The target is an EthD family reductase from a Thermoproteota archaeon, and the binder is an 88-residue minibinder. Nobody has measured binding here: the structures and the effects of every mutation are computed by a structure prediction model.

Target sequence: MYKIFVIYPKPSNVQSFDEHYEKVHIELVKRLPKLKKLRINKIIGTPTGEAEYYLIAELLFDSKQDLETALNSKEMKEAARDAMKISEGKMKVFFAEEYEKV
Starting design: NAVESFTGAVMLQAILLFESEGIDLESVKVEQERRGGRLVFRVRFRIEGEPEPRELSFSVPADAASEQEMLRRINEELKRAVEEFLRQ

Predicted complex (target, then binder):
């Protein structure tokens, strides 16, 4: 599977971020074409002090072509603009191919 | 022979780099073309309230040994092109 990681640093106002993410941002992401799954990971801590990041989203796609289709969509433009707004320009984005070893 | 498409990655990064410039998101289009040993990208967009569309372009060598290196080249050159555009 292919995925987009969207990594959010701790927001200036956690309550405001959580409310907007849950009520607005997730709905924008759900509109993405070819999105297989959305995983939302709230960081609960780190063994080395303060967690630098607050939330990690994983957007999963069945193929590289499906990822490319989503990236070129208007829905992606809208979701990305909203993510930039609520992250105060500080989110990080990564493209990855998932590798699993059992 | 087959040329892998990077237009989606370019589109996402361009939108992120333009963050508060009043860009009409529906207008953003990215084209990719191979010219010899280079990939050429054209990013067209409209700024709200401006009558004429804008364009920026850049190219990178197409001979990267990996997709990760190709994306690094693309991201670096796109950032430079956007920064030059915003300075005007």
């Amino acid at each position: 599977m292919y995925k987009i990681f969207v990594i959010y640093p701790k927001p200036s106002n956690v309550q405001s971020f959580d409310e907007h993410y849950e009520k607005v941002h997730i709905e924008l992401v759900k509109r993405l074409p070819k999105l297989k799954k959305l995983r939302i990971n709230k960081i609960i801590g780190t063994p080395t002090g303060e967690a630098e990041y607050y939330l990690i989203a994983e957007l999963l796609f069945d193929s590289k072509q499906d990822l490319e289709t989503a990236l070129n969509s208007k829905e992606m433009k809208e979701a990305a603009r909203d993510a930039m707004k609520i992250s105060e320009g500080k989110m990080k984005v990564f493209f990855a191919e998932e590798y699993e070893k059992v | 022979n087959a040329v892998e498409s990077f237009t989606g990655a370019v589109m996402l990064q361009a939108i992120l780099l333009f963050e508060s410039e009043g860009i009409d998101l529906e207008s953003v289009k990215v084209e990719q073309e191979r010219r010899g040993g280079r990939l050429v990208f054209r990013v067209r967009f409209r700024i709200e309230g401006e009558p004429e569309p804008r364009e920026l372009s850049f190219s990178v060598p197409a001979d990267a040994a990996s997709e990760q290196e190709m994306l690094r080249r693309i991201n670096e050159e796109l950032k430079r092109a956007v920064e030059e555009f915003l300075r005007q």

In its modeled pose, the starting design lays its first helix across two target helices and the edge of a neighboring strand. Leu12 of the binder sits on target Leu71 and Phe95, and Leu16 sits on target Met84 and Met91. Met11 and Ile15 lie along target Lys77, while Gly8 uses its backbone to hydrogen-bond target Glu68 and Asn72. At one end, binder Glu4 and Glu67 both form salt bridges with target Lys64. At the other, the loop after the helix places Leu25 against target Arg81. This design is the first template, and each candidate is compared with the template of the moment.

The first candidate carries Met11Glu/Glu19Tyr, and its effect on target engagement is predicted to be a reduction relative to the template. Both positions are on helix 1, where Met11 lies along target Lys77 and Glu19 rests against target Met84. The model offers no placement of this candidate that can be trusted, so the new contacts cannot be read. A glutamate near a lysine is not an obvious clash, so charge alone does not explain the result, and the two mutations cannot be separated. The template is unchanged.

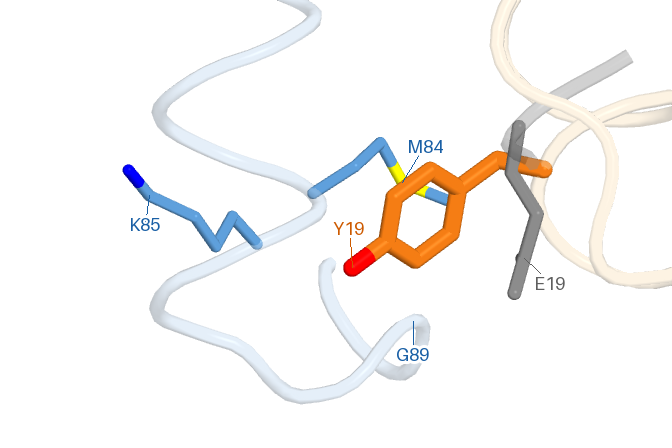
Close-up of Glu19Tyr, with the old side chain in gray, the new one in orange, and target Met84, Lys85 and Gly89 in blue. In every panel, a dashed line is a polar contact in that particular model; some don't hold up in repeat predictions, and the text doesn't count them.

When Leu16Met/Ile23Thr is introduced into the template, binding to the target is predicted to decline. Met16 keeps Leu16's contacts with target Met84 and Met91 and adds Val93. Residue 23, in the loop after helix 1, has no steady target contact before or after. Nearby, Leu25 comes away from target Arg81. The contacts at the mutated positions do not account for the decline, and neither mutation can be singled out. The starting design remains the template.

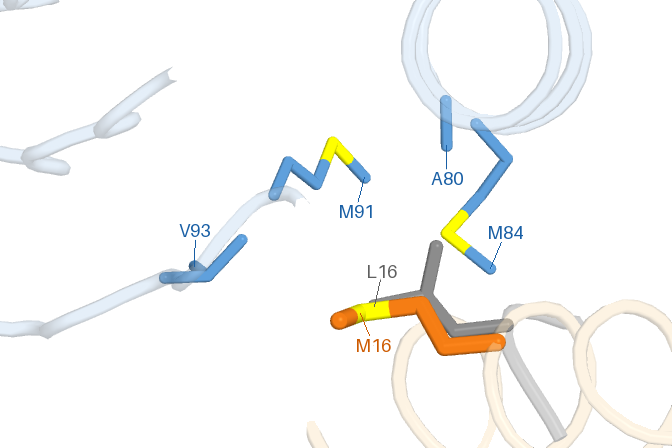
Close-up of Leu16Met with target Ala80, Met84, Met91 and Val93.

The modeled complex suggests that Met11Phe/Ile23Met, versus the template, loosens binding to the target. Met11 lies along target Lys77, and Ile23 touches nothing on the target steadily. The candidate has no reliable pose, so where Phe11 would go is unknown. A bulky aromatic ring may fit poorly at position 11, but Ile23Met came with it and could share the blame. The template stays as it was.

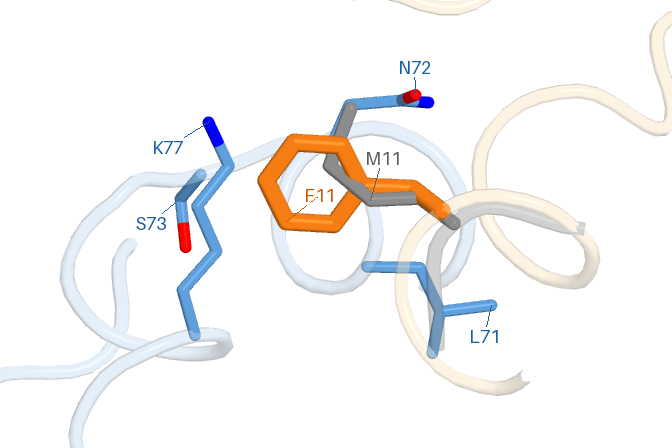
Close-up of Met11Phe, laid onto the earlier design's pose, with target Leu71, Asn72, Ser73 and Lys77.

The next candidate has one mutation, Gly8Glu, and its effect on target engagement is predicted to be a large reduction relative to the template. Gly8 sits near the start of helix 1, where its backbone hydrogen-bonds target Glu68 and Asn72 at close quarters. The model finds no dependable pose once glutamate is there. The likely reason is that a long, negatively charged side chain is forced toward target Glu68, which carries the same charge. The mutation is dropped.

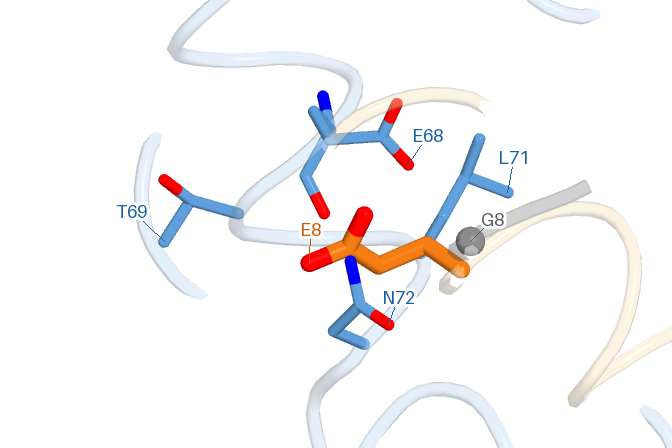
Close-up of Gly8Glu, laid onto the earlier design's pose, with target Glu68, Thr69, Leu71 and Asn72.

When Met11Asn/Ile47Pro is introduced into the template, binding to the target is predicted to improve by a large margin. Met11 had packed along target Lys77; Asn11 instead uses its side chain to hydrogen-bond the backbone of target Leu71. Residue 47, in the second strand, has no steady target contact as isoleucine or as proline. Around them, binder Asp24 moves onto target Arg81, Leu25 leaves it, and Val28 gives up a backbone hydrogen bond to target Lys77. The polar contact from Asn11 may well matter, but the gain belongs to the pair. Both mutations carry forward in the new template.

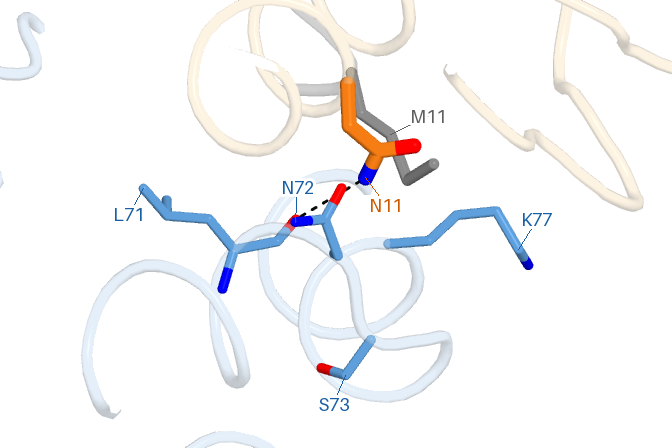
Close-up of Met11Asn with target Leu71, Asn72, Ser73 and Lys77.

The modeled complex suggests that Leu12Phe/Val28Leu, versus the template, loosens binding to the target severely. Leu12 sits on target Leu71 and Phe95; Phe12 keeps both and spreads to Met76, Ala80 and Val93. Leu28, on the first strand, regains a backbone hydrogen bond to target Lys77. Yet binder Ala9 loses target Phe95, and Asp24 loses Arg81. The extra contacts do not bring a better prediction; perhaps the larger ring disturbs its neighbors on the helix. The two mutations are not separated, and the template holds.

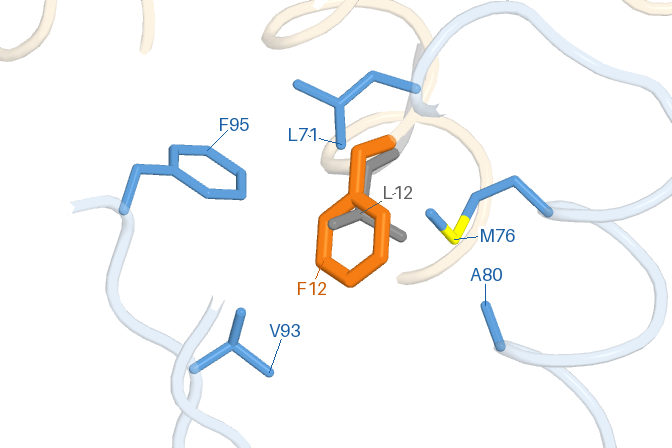
Close-up of Leu12Phe with target Leu71, Met76, Ala80, Val93 and Phe95.

The effect of Leu16Tyr on target engagement is predicted to be a large reduction relative to the template. Leu16, on helix 1, nestles against target Met84 and Met91. Tyr16 touches both and reaches Ala80 and Val93 as well, but the hydrogen bond from binder Asn11 to the backbone of target Leu71 disappears. A plausible reading is that the bigger side chain shifts the helix enough to cost that bond. The template keeps Leu16.

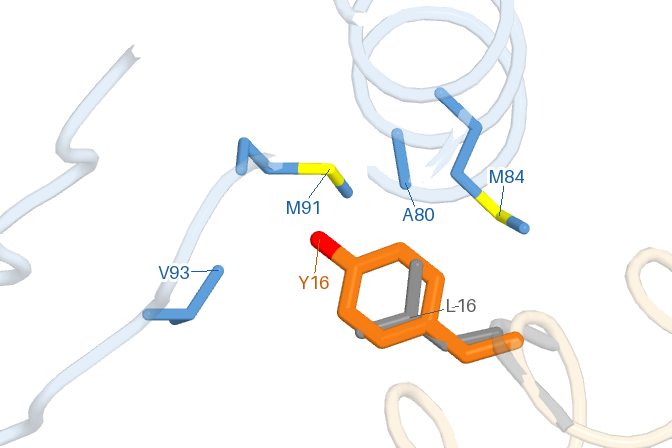
Close-up of Leu16Tyr with target Ala80, Met84, Met91 and Val93.

When Asp24Ser is introduced into the template, binding to the target is predicted to improve. Asp24, in the loop after helix 1, packs against target Arg81, whereas Ser24 only grazes it. Trading an acid for a neutral residue beside an arginine looks unhelpful on charge alone. Elsewhere, though, binder Glu48 gains a salt bridge with Arg81, and the backbone of Glu26 gains a hydrogen bond to target Lys77. Those gains may outweigh the lost contact. Ser24 enters the template.

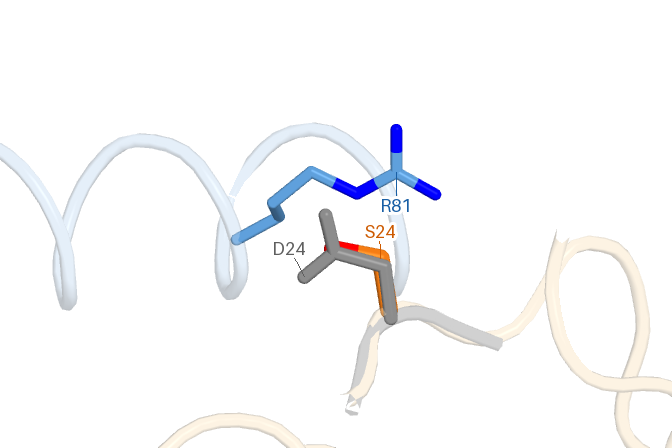
Close-up of Asp24Ser with target Arg81.

The modeled complex suggests that Ser20Lys, versus the template, leaves binding to the target about the same. Residue 20 lies late in helix 1, at the margin of the interface. Serine makes only a marginal contact with target Met84, and lysine does no more. With so little contact at stake, a small effect is unsurprising. The template is retained.

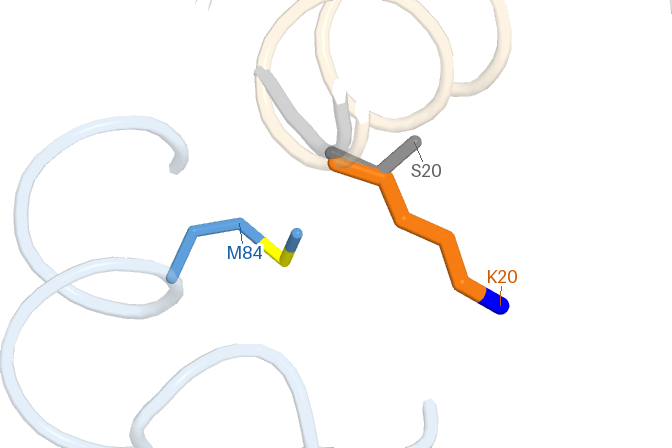
Close-up of Ser20Lys with target Met84.

The effect of Val28Ile on target engagement is predicted to be an improvement relative to the template. Residue 28 sits on the first strand, where valine makes slight contact with target Lys77. Isoleucine, one carbon larger and just as greasy, makes the same slight contact. The listed contacts therefore do not explain the gain. Ile28 joins the template.

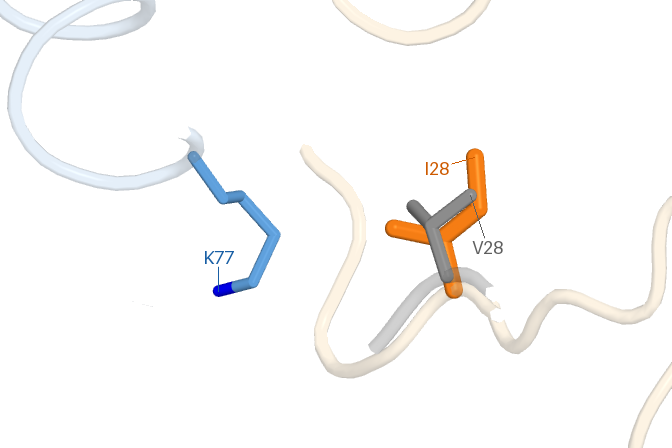
Close-up of Val28Ile with target Lys77.

When Leu12Tyr/Glu26Gln is introduced into the template, binding to the target is predicted to decline. Tyr12 stays on target Leu71 and picks up Met76, Ala80 and Val93, but it gives up Phe95, and binder Ala9 loses Phe95 too. Gln26, on the first strand, gains a backbone hydrogen bond to target Lys77, where Glu26 had only a light touch. This candidate alone cannot say which mutation is responsible. The template does not change.

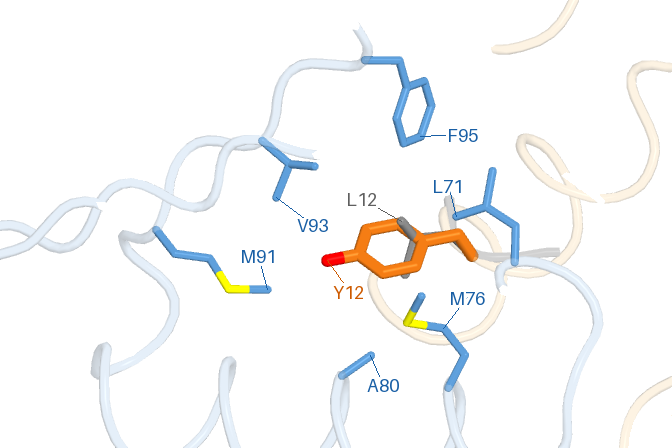
Close-up of Leu12Tyr with target Leu71, Met76, Ala80, Met91, Val93 and Phe95.

The modeled complex suggests that Leu12Tyr by itself, versus the template, loosens binding to the target. The contacts shift just as before: Tyr12 gains Met76, Ala80 and Val93, while both it and Ala9 lose target Phe95. So the tyrosine is enough to produce a decline without any change at position 26. A bulky, partly polar ring probably suits this greasy patch less well than compact leucine. Leu12 stays in the template.

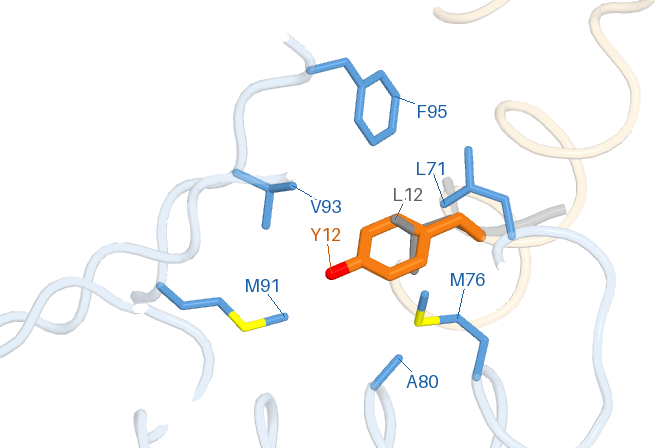
Close-up of Leu12Tyr as a single mutation, with target Leu71, Met76, Ala80, Met91, Val93 and Phe95.

The effect of Glu4Pro on target engagement is predicted to be negligible relative to the template. Glu4, in the loop before helix 1, forms a salt bridge with target Lys64; Pro4 has no charge to offer and makes no steady contact. Binder Glu67 also pairs with Lys64 in the template, which may be why the loss costs so little. Glu4 is kept.

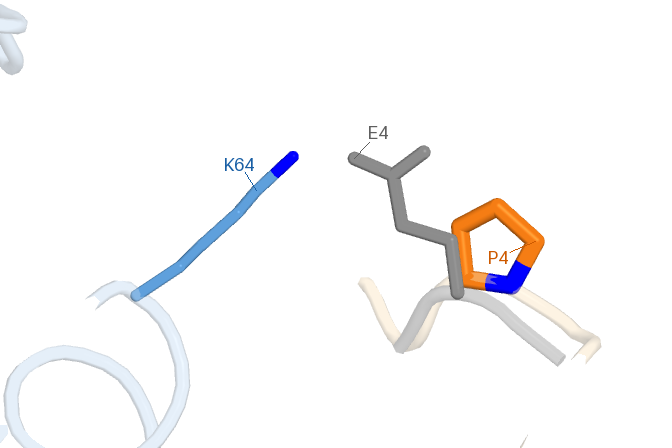
Close-up of Glu4Pro with target Lys64.

When Leu16Met is introduced into the template on its own, binding to the target is predicted to hold steady. Met16 retains target Met84 and Met91 and adds Val93, as it did alongside Ile23Thr. Leucine and methionine are both flexible, nonpolar and similar in size, so their near equivalence is reasonable. The earlier decline may owe more to Ile23Thr, though the template was different then. Leu16 remains.

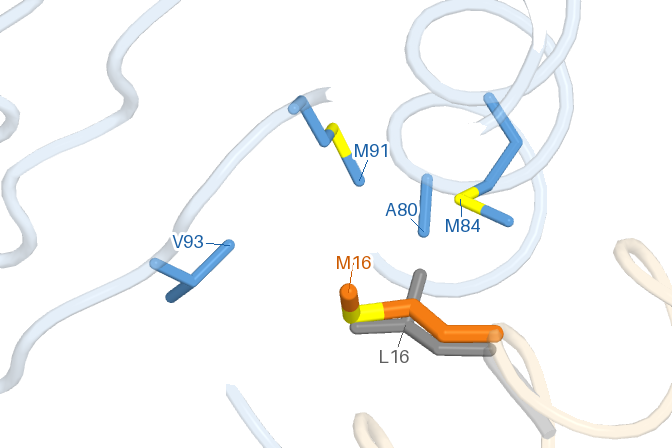
Close-up of Leu16Met as a single mutation, with target Ala80, Met84, Met91 and Val93.

The modeled complex suggests that Ser24Asp, versus the template, loosens binding to the target. This returns the loop to its original aspartate, which packs on target Arg81 again and adds a salt bridge with target Lys85. More contact and a favorable charge pairing still come with a poorer prediction, and the contacts do not show why. The result does agree with the gain seen in the opposite direction. Ser24 stays.

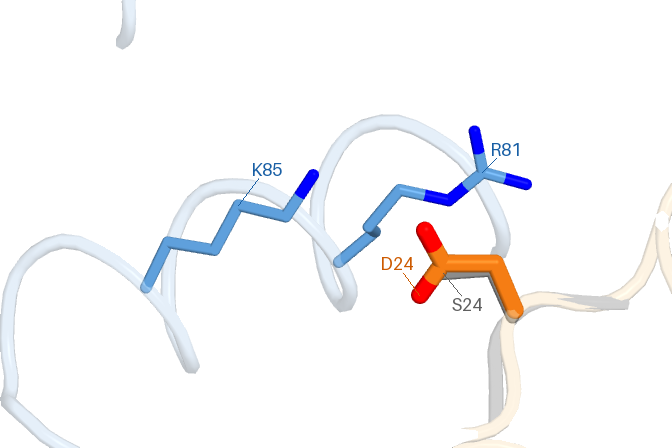
Close-up of Ser24Asp with target Arg81 and Lys85.

The effect of Asn11Leu on target engagement is predicted to be a large reduction relative to the template. Asn11 hydrogen-bonds the backbone of target Leu71 through its side chain. Leucine is about as large but has no polar group to replace that bond, which is the likeliest cause. The model no longer gives a pose worth trusting. The template keeps Asn11.

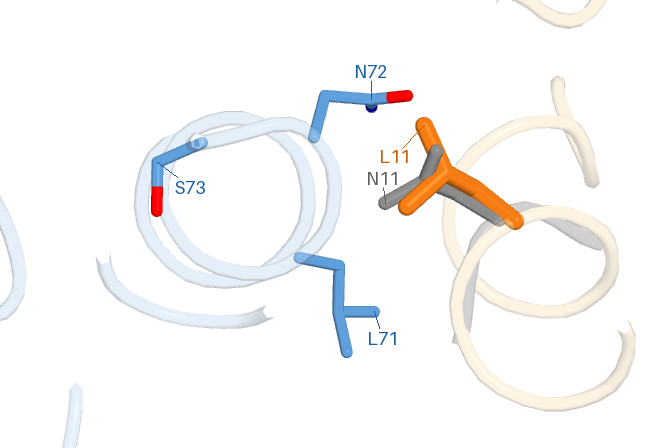
Close-up of Asn11Leu with target Leu71, Asn72 and Ser73.

When Glu26Asp is introduced into the template, binding to the target is predicted to stay about the same. Glu26, at the start of the first strand, lightly touches target Lys77; with Asp26, the backbone makes a hydrogen bond to that lysine. The acid's charge is preserved and only its length changes, in keeping with a minor effect. The template is not updated.

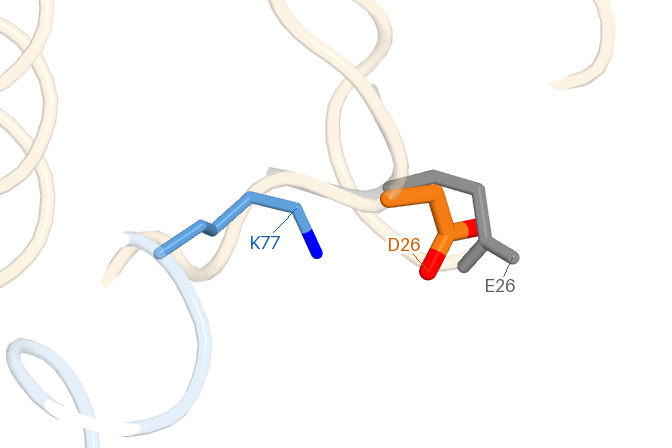
Close-up of Glu26Asp with target Lys77.

The modeled complex suggests that Leu25Glu, versus the template, loosens binding to the target drastically. Leu25, in the loop after helix 1, hydrogen-bonds target Lys77 and Arg81 through its backbone. Glu25 packs on Arg81 but loses those bonds. Binder Leu16 also leaves target Met91, and Glu19 and Glu48 both lose Arg81. A negative charge beside two positive residues might look attractive, but it probably cannot repay such widespread losses. Leu25 is retained.

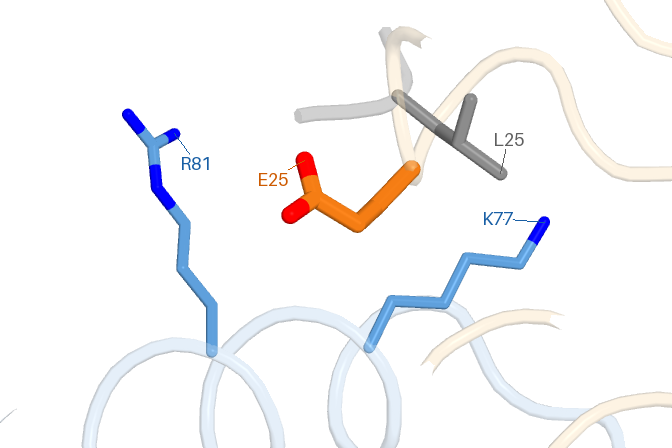
Close-up of Leu25Glu with target Lys77 and Arg81.

The effect of Glu67Asp on target engagement is predicted to be neutral relative to the template. Glu67, on the second helix, forms a salt bridge with target Lys64, and the shorter Asp67 forms it too. Keeping the charge appears to be enough. Glu67 stays.

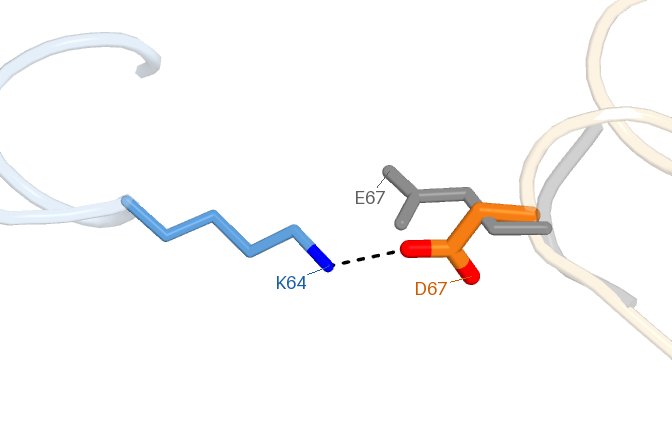
Close-up of Glu67Asp with target Lys64.

The best design is therefore the starting sequence with Met11Asn, Ile47Pro, Asp24Ser and Val28Ile, and it is predicted to bind far better than the original.

Final design: NAVESFTGAVNLQAILLFESEGISLESIKVEQERRGGRLVFRVRFRPEGEPEPRELSFSVPADAASEQEMLRRINEELKRAVEEFLRQ

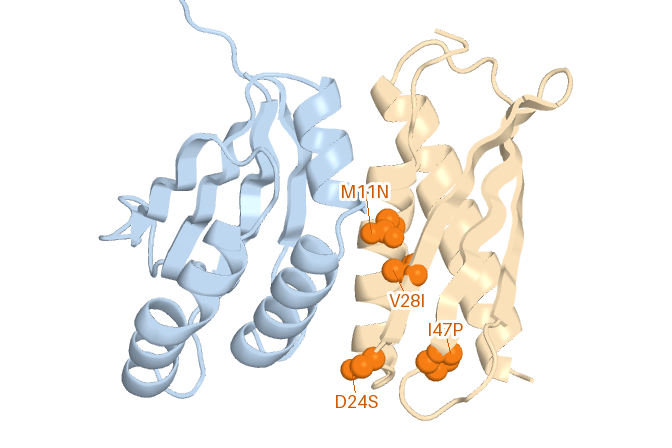
The whole final complex, with the target in pale blue, the binder in pale orange, and the side chains that differ from the start as orange spheres.

What the predictions favor is a compact, mostly nonpolar helix with one well-placed polar residue. Position 12 wants leucine against target Leu71 and Phe95; tyrosine there is predicted to weaken binding, and phenylalanine fared badly in a pair. Position 16 accepts leucine or methionine against target Met84 and Met91, but not tyrosine. Position 11 favors asparagine, which can reach the backbone of target Leu71, over leucine; its advantage over methionine was seen only together with Ile47Pro. Position 8 should stay glycine rather than place an acid near target Glu68.

In the loop facing target Lys77 and Arg81, leucine at 25 is strongly preferred to glutamate, and serine at 24 to aspartate, so adding negative charge opposite these basic residues is no sure gain. Isoleucine at 28 is modestly favored for reasons the contacts leave open. Around the edge, positions 4, 20, 26 and 67 tolerate the single changes tried, although an acid at 67 keeps its pairing with target Lys64. The broader caution is that larger side chains at 12 and 16 touch more of the target and are still predicted to bind worse: here, fit counts for more than the number of contacts.